Q: What is the target, and where does the binder sit?

A: The target is replication factor A3 from Tremellomycetes. The site combines a hydrophobic helix face and the C-terminal loop with neighboring strands and loops that carry charged residues.

Q: The target sequence is: MSRLGPEPRINSRLLSQFKGQTVRLTVKVVKLNGDTATVEASDGGPIGVVLPRDIHIEDPFVELIALVKDDLSVRALTNINLGKNIDMKAVDALVTLSNSSKGVGVLC

The starting minibinder, 66 residues long, is: QLNKKAEKIKELLKEEIPGVEEVEKLPARPIEVIGPRLEFWFRLNKKGSGKYVIVPVDEKNLLRIQ

Predicted complex (target, then binder):
């Protein structure tokens, strides 16, 4: 049985483990092309993003709640604009923590 | 009861995330992803750089903390 929210916090290296699941990603926006985007995850890995029409990215750093597709791109369900000054090394530490024994059930 | 659980989150984040000077709990906000939800944001302020991390934590996770 899939866990009903909250979504796991992941980075690009974890995508393949979460195919078909909804996840949280903190990302830097690299390129926007209408209904798609290229973003950079906290571990530096690029991710392709499908943006439904109701998703409006306004900041260089955003958090996505997104469905992981079989090709390891993601379909965004919502975004949270996070501003300009996110520390992505610290975000990656958060990803590690939230998937560890200390963080499971607390952070995700 | 939620305040005690939020303090446990702040302590965990401050101890486990490198370089965190201060953790602020921001007001809860509603979101709608797969139904309505309430999230609490924790802002982690990093020393010396002006950089930060935003950690949204779902209310359901807060309620599960012992």
């Amino acid at each position: 049985m899939s866990r009903l929210g909250p979504e796991p916090r992941i980075n690009s290296r974890l995508l393949s483990q979460f195919k078909g699941q909804t996840v949280r990603l903190t990302v830097k926006v690299v390129k926007l092309n209408g209904d798609t985007a290229t973003v950079e995850a906290s571990d530096g890995g690029p991710i392709g993003v499908v943006l439904p029409r109701d998703i409006h990215i306004e900041d260089p750093f955003v958090e996505l709640i997104a469905l992981v597709k079989d090709d390891l791109s993601v379909r965004a369900l919502t975004n949270i604009n996070l501003g300009k000054n996110i520390d992505m090394k610290a975000v990656d530490a958060l990803v590690t923590l939230s998937n560890s024994s200390k963080g499971v059930g607390v952070l995700c | 009861q939620l305040n005690k659980k939020a303090e446990k989150i702040k302590e965990l984040l401050k101890e486990e995330i490198p370089g965190v000077e201060e953790v602020e709990k921001l007001p809860a906000r509603p979101i709608e992803v797969i139904g309505p939800r309430l999230e609490f944001w924790f802002r982690l302020n990093k020393k010396g750089s002006g950089k930060y991390v935003i950690v949204p934590v779902d209310e359901k996770n807060l309620l599960r903390i012992q």

How are variants judged?

A: Each is compared with the incumbent, the best design so far. All structures and outcomes here are a model's predictions, untested by experiment.

Q: What does I54A do?

A: The binder's Ile54, on a strand, rests against target Leu82. The substitution is expected to hurt. Alanine only grazes Leu82 and nearby residues, so it probably leaves a gap, even though binder Trp41 now reaches that leucine.

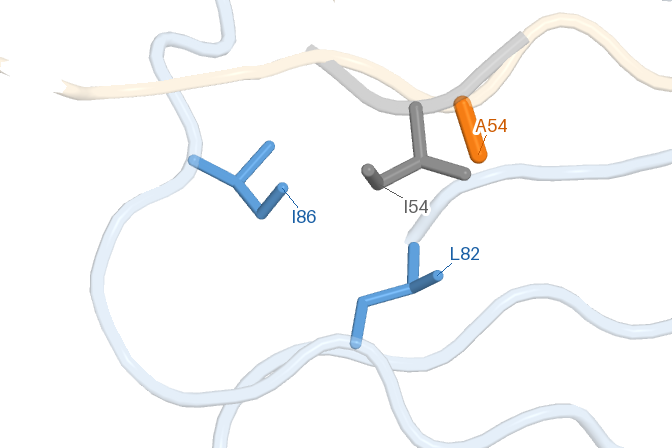
I54A beside target Leu82 and Ile86, with the old side chain gray, the new one orange and target residues blue. These views use one predicted model apiece and draw its polar contacts as dashes; a bond that most other predictions lack is treated as absent in the text.

Q: And L12E, in the binder's first helix?

A: Leu12 lies against target Leu97 and Leu107. Predicted affinity decreases. The binder shifts, and glutamate instead touches target Val106 and hydrogen bonds to its backbone, apparently a poor trade for the hydrophobic contact.

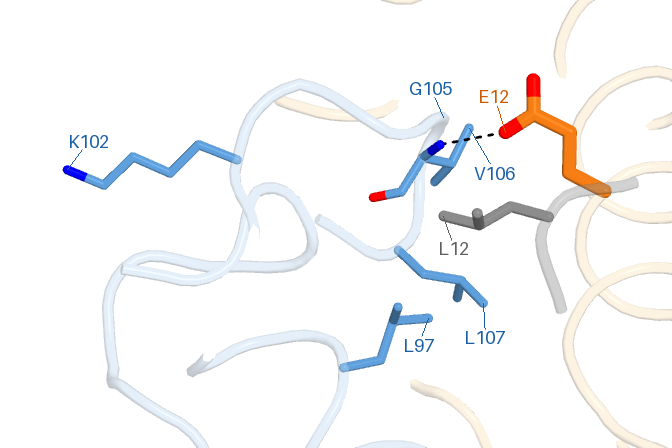
L12E with target Leu97, Val106 and Leu107.

Q: What about E39G together with I65Y?

A: The binder's strand residue Glu39 forms a salt bridge with target Arg24, and its loop residue Ile65 touches target Val106. This variant is predicted to bind worse. Tyrosine keeps the Val106 contact, while glycine has no lasting partner. The lost bridge may matter, but either substitution could be responsible.

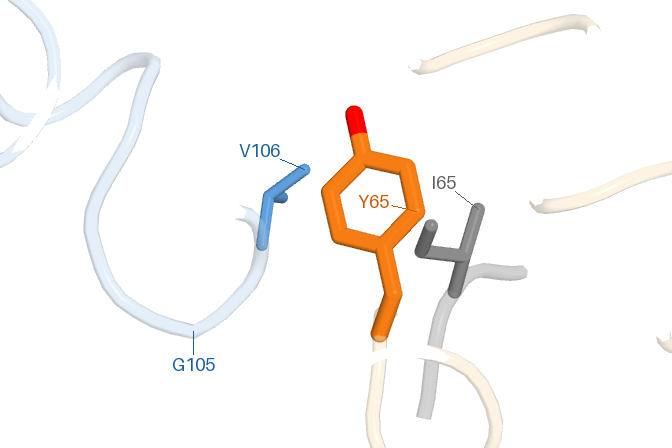
I65Y near target Gly105 and Val106.

Q: How does V53I fare?

A: Val53, on a binder strand, meets Ala90 and Val91 of the target helix. Predicted affinity is about the same, so the incumbent stays. Isoleucine also reaches target Asp87 and Leu94, suggesting room for an extra carbon but little reward.

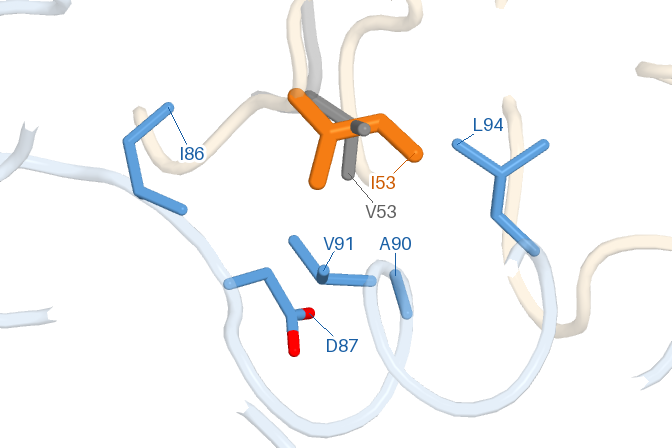
V53I among target Asp87, Ala90, Val91 and Leu94.

Q: And V53S?

A: Serine replaces the same valine facing target Ala90 and Val91, and is expected to hurt greatly. The binder can no longer be placed reliably. A small polar side chain probably covers this hydrophobic patch poorly.

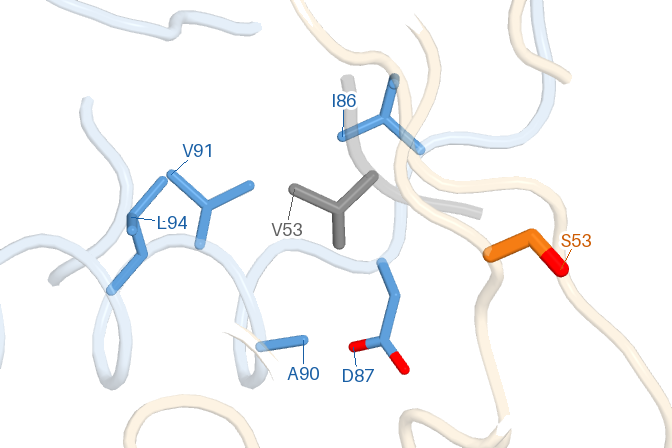
V53S laid onto the incumbent's pose, near target Ala90, Val91 and Leu94.

Q: What happens with L13G and I54V?

A: The binder's helical Leu13 touches target Leu107, and its Ile54 touches target Leu82. Predicted affinity falls sharply, and the binder's position becomes uncertain. Both substitutions remove hydrophobic bulk, and glycine may loosen the helix, but their effects cannot be separated.

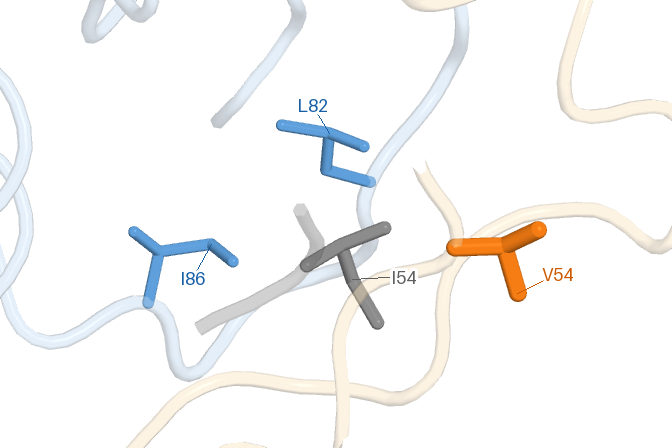
I54V overlaid on the incumbent's pose, beside target Leu82 and Ile86.

Q: What does E39M change?

A: It removes binder Glu39's salt bridge with target Arg24. The variant is predicted to bind about as well and is not adopted. Methionine lies along Arg24, so contact from a long neutral side chain may stand in for the charge pair.

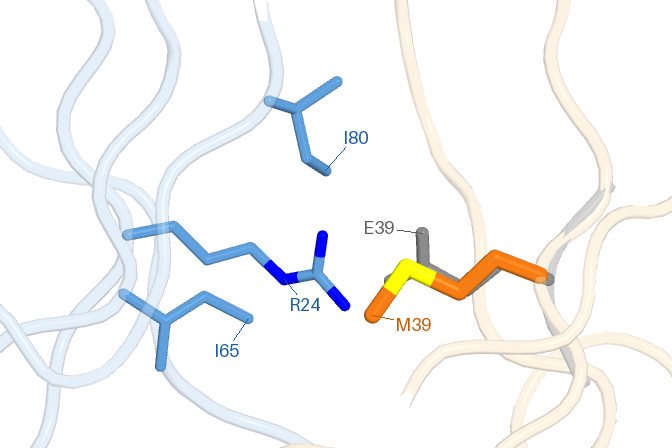
E39M with target Arg24, Ile65 and Ile80.

Q: And E39D?

A: This shortens the side chain that bridges to target Arg24 while keeping its charge. It is expected to hurt. Aspartate finds no consistent partner, and binder Val33 loses its contacts with the target strands. Given the methionine result, reach seems more important here than charge.

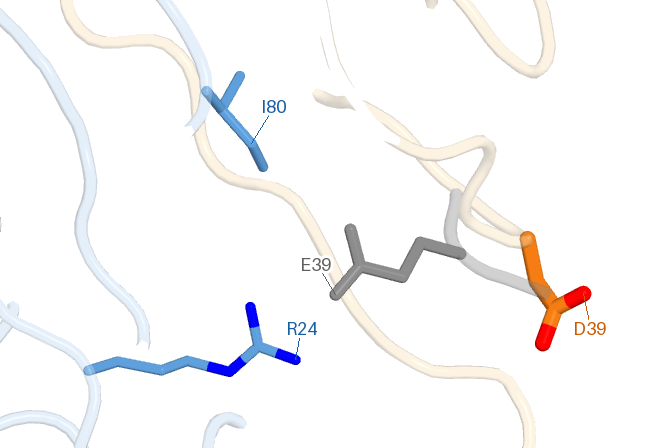
E39D near target Arg24 and Ile80.

Q: What about L12K?

A: Lysine replaces the binder leucine that meets target Leu97 and Leu107. The variant is predicted to bind far worse, and no dependable arrangement emerges. With both charges now disfavored, this position probably needs a hydrophobic side chain.

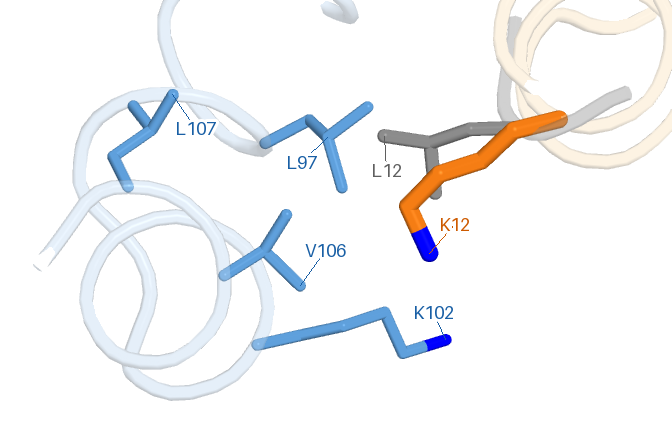
L12K with target Leu97, Lys102, Val106 and Leu107.

Q: How do E16Q and R37E do together?

A: The binder's helical Glu16 touches target Leu97 and forms a salt bridge with Lys102. Its strand residue Arg37 pairs with target Glu7, though near the like-charged Arg24. Predicted affinity decreases greatly, leaving the placement unresolved. Disrupting both bridges is a plausible cause, with neither substitution tested alone.

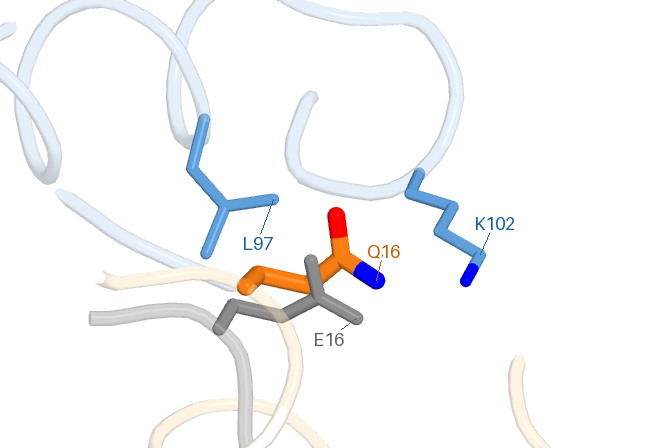
E16Q beside target Leu97 and Lys102.

Q: And I9V?

A: Ile9, in the binder's first helix, contacts target Val106. Predicted affinity is essentially unchanged, and the incumbent stands. Valine only brushes target Val106 and Leu107, suggesting that close contact here is dispensable.

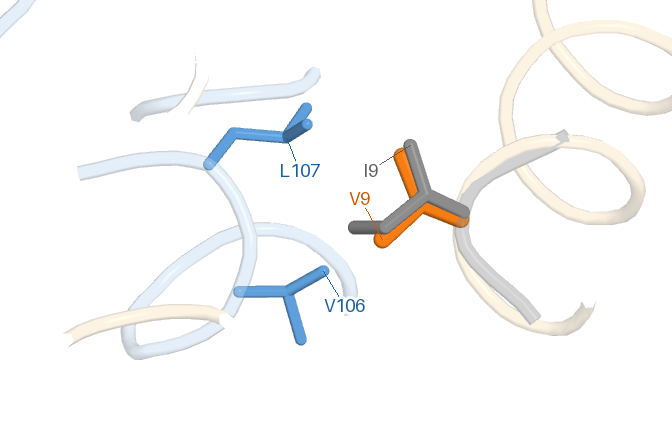
I9V near target Val106 and Leu107.

Q: What does D58P do?

A: Asp58, on a binder strand, touches target Pro6. The substitution is expected to help, and this variant becomes the incumbent. Proline itself only skims target Pro6 and Arg24, but binder Leu12 gains target Lys102 and Val106, and binder Ile17 gains target Leu97, while some other contacts lapse. Proline may restrain the backbone in a way that seats the binder better.

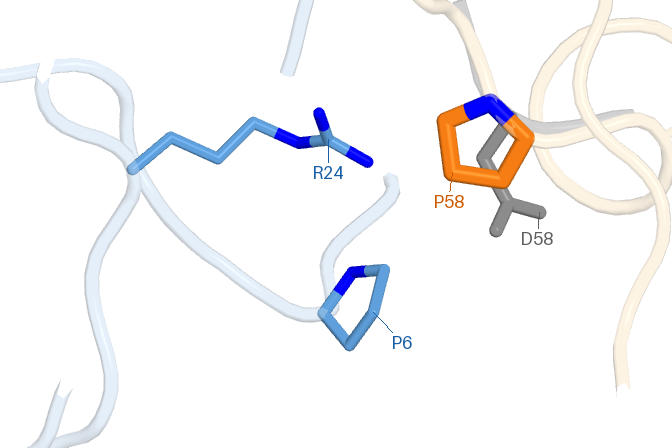
D58P with target Pro6 and Arg24.

Q: What about L13I with P56D?

A: Binder Leu13 touches target Leu107. Pro56, on a binder strand, rests against target Glu63, and its backbone hydrogen bonds to target Arg9. The pair is expected to hurt badly. Isoleucine loses the Leu107 contact. Aspartate keeps the hydrogen bond and forms salt bridges with target Arg9 and Arg24, but sits near negative Glu63. Repulsion, lost packing or both could outweigh those bridges.

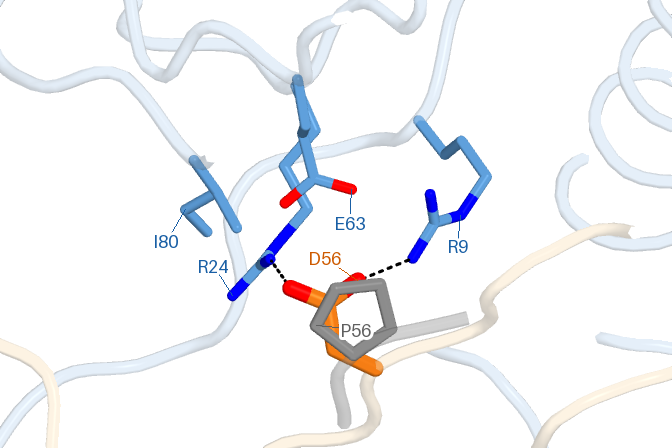
P56D among target Arg9, Arg24, Glu63 and Ile80.

Q: And I9V combined with V57I?

A: In the incumbent, binder Ile9 lightly touches target Val106 and Leu107, and the binder's strand residue Val57 grazes target Arg9. Predicted affinity increases, so both substitutions carry forward. Val9 keeps the same light contacts, while Ile57 also brushes Val106 and Leu107. I9V was neutral earlier, which hints at V57I, but the background differed, and such faint contacts explain little.

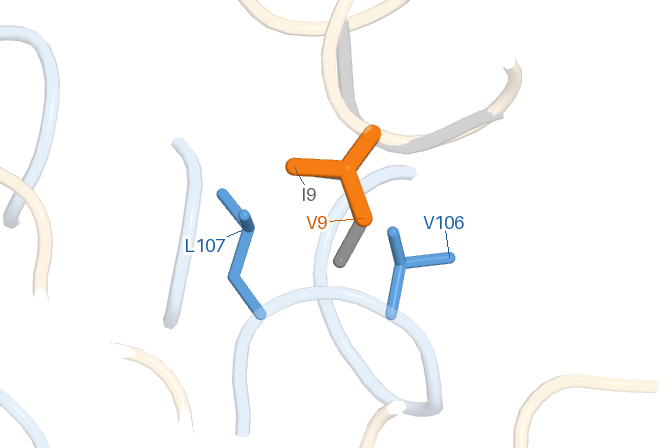
I9V beside target Val106 and Leu107.

Q: How does W41F fare?

A: Trp41, on a binder strand, lies against target Ile80. The variant is predicted to bind similarly, so tryptophan stays. Phenylalanine keeps that contact, suggesting a smaller aromatic ring suffices.

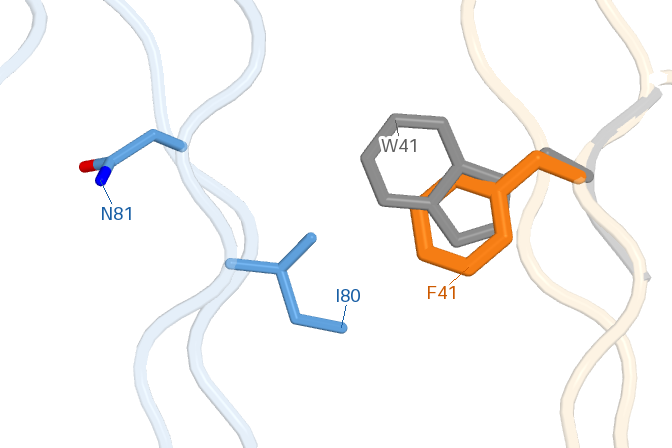
W41F with target Ile80 and Asn81.

Q: What happens with L12A and G50S?

A: Binder Leu12 now contacts target Leu97, Lys102, Val106 and Leu107, while Gly50, in a binder loop, just reaches target Asn85. Predicted affinity drops steeply. Alanine retains only Val106, and serine still grazes Asn85. Lost leucine packing would fit the earlier variants, though G50S may contribute.

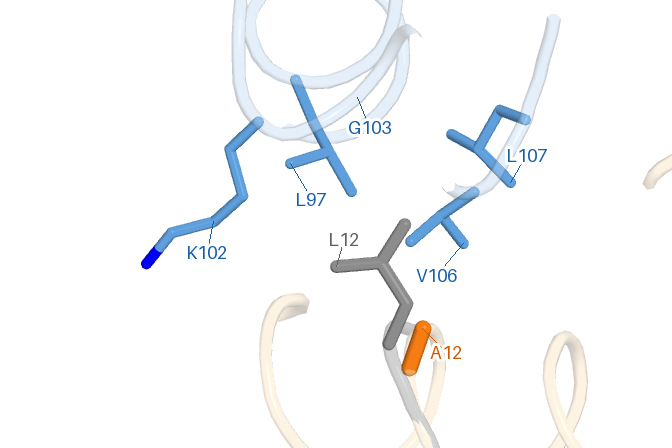
L12A near target Leu97, Lys102, Val106 and Leu107.

Q: And K51R with P56E?

A: The binder's loop residue Lys51 touches target Asn85 and Asp87, and its Pro56 meets target Arg9 and Glu63. This variant is predicted to bind much worse. Arginine adds contact with target Ile86. Glutamate pairs with target Arg24 but loses the backbone hydrogen bond and lies near Glu63. An acid at binder position 56 again looks unsuitable, though never tested alone.

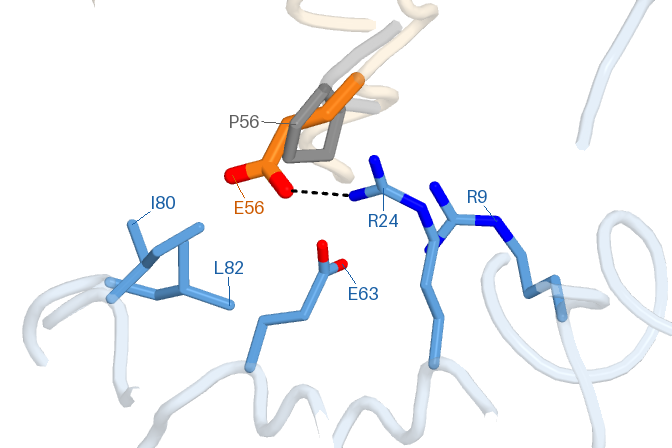
P56E among target Arg9, Arg24 and Glu63.

Q: What does K46M do?

A: Lys46, on a binder strand, lies against target Asp87 and forms a salt bridge with it. The variant is predicted to bind better and becomes the incumbent. Methionine still touches Asp87 and adds target Ala90. Hydrophobic contact is plausibly worth more here than a charge pair competing with water.

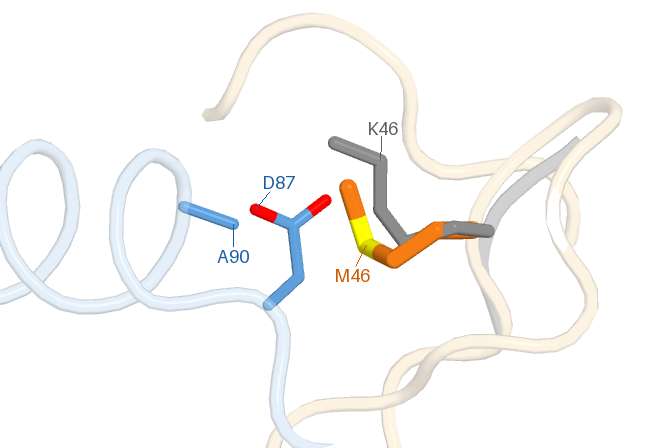
K46M beside target Asp87 and Ala90.

Q: Which design is best overall?

A: The one carrying I9V, K46M, V57I and D58P. It is predicted to bind far better than the start, with a confidently modelled interface. Its sequence is: QLNKKAEKVKELLKEEIPGVEEVEKLPARPIEVIGPRLEFWFRLNMKGSGKYVIVPIPEKNLLRIQ

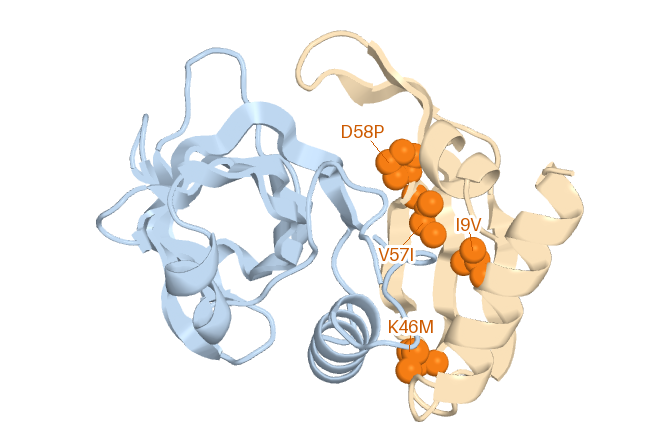
The final complex, with the target pale blue, the binder pale orange and side chains changed from the start as orange spheres.

Q: What does this target want from a binder?

A: The predictions favor hydrophobic coverage: binder Leu12 against target Leu97 and Leu107, valine or isoleucine at binder position 53 against the target helix, and binder Ile54 against target Leu82. Binder Tyr52 also hydrogen bonds along the target backbone, though no variant probes it.

Around that core, they favor a binder with methionine at 46, proline at 58, and Val9 together with Ile57. Position 39 appears to need enough length to reach target Arg24, while 41 accepts tryptophan or phenylalanine.

They disfavor charge at binder position 12, serine at 53 and alanine at 54. Paired substitutions suggest, less firmly, keeping the binder's Leu13, Glu16, Arg37 and Pro56, and avoiding acids beside target Glu63, even when they offer new salt bridges.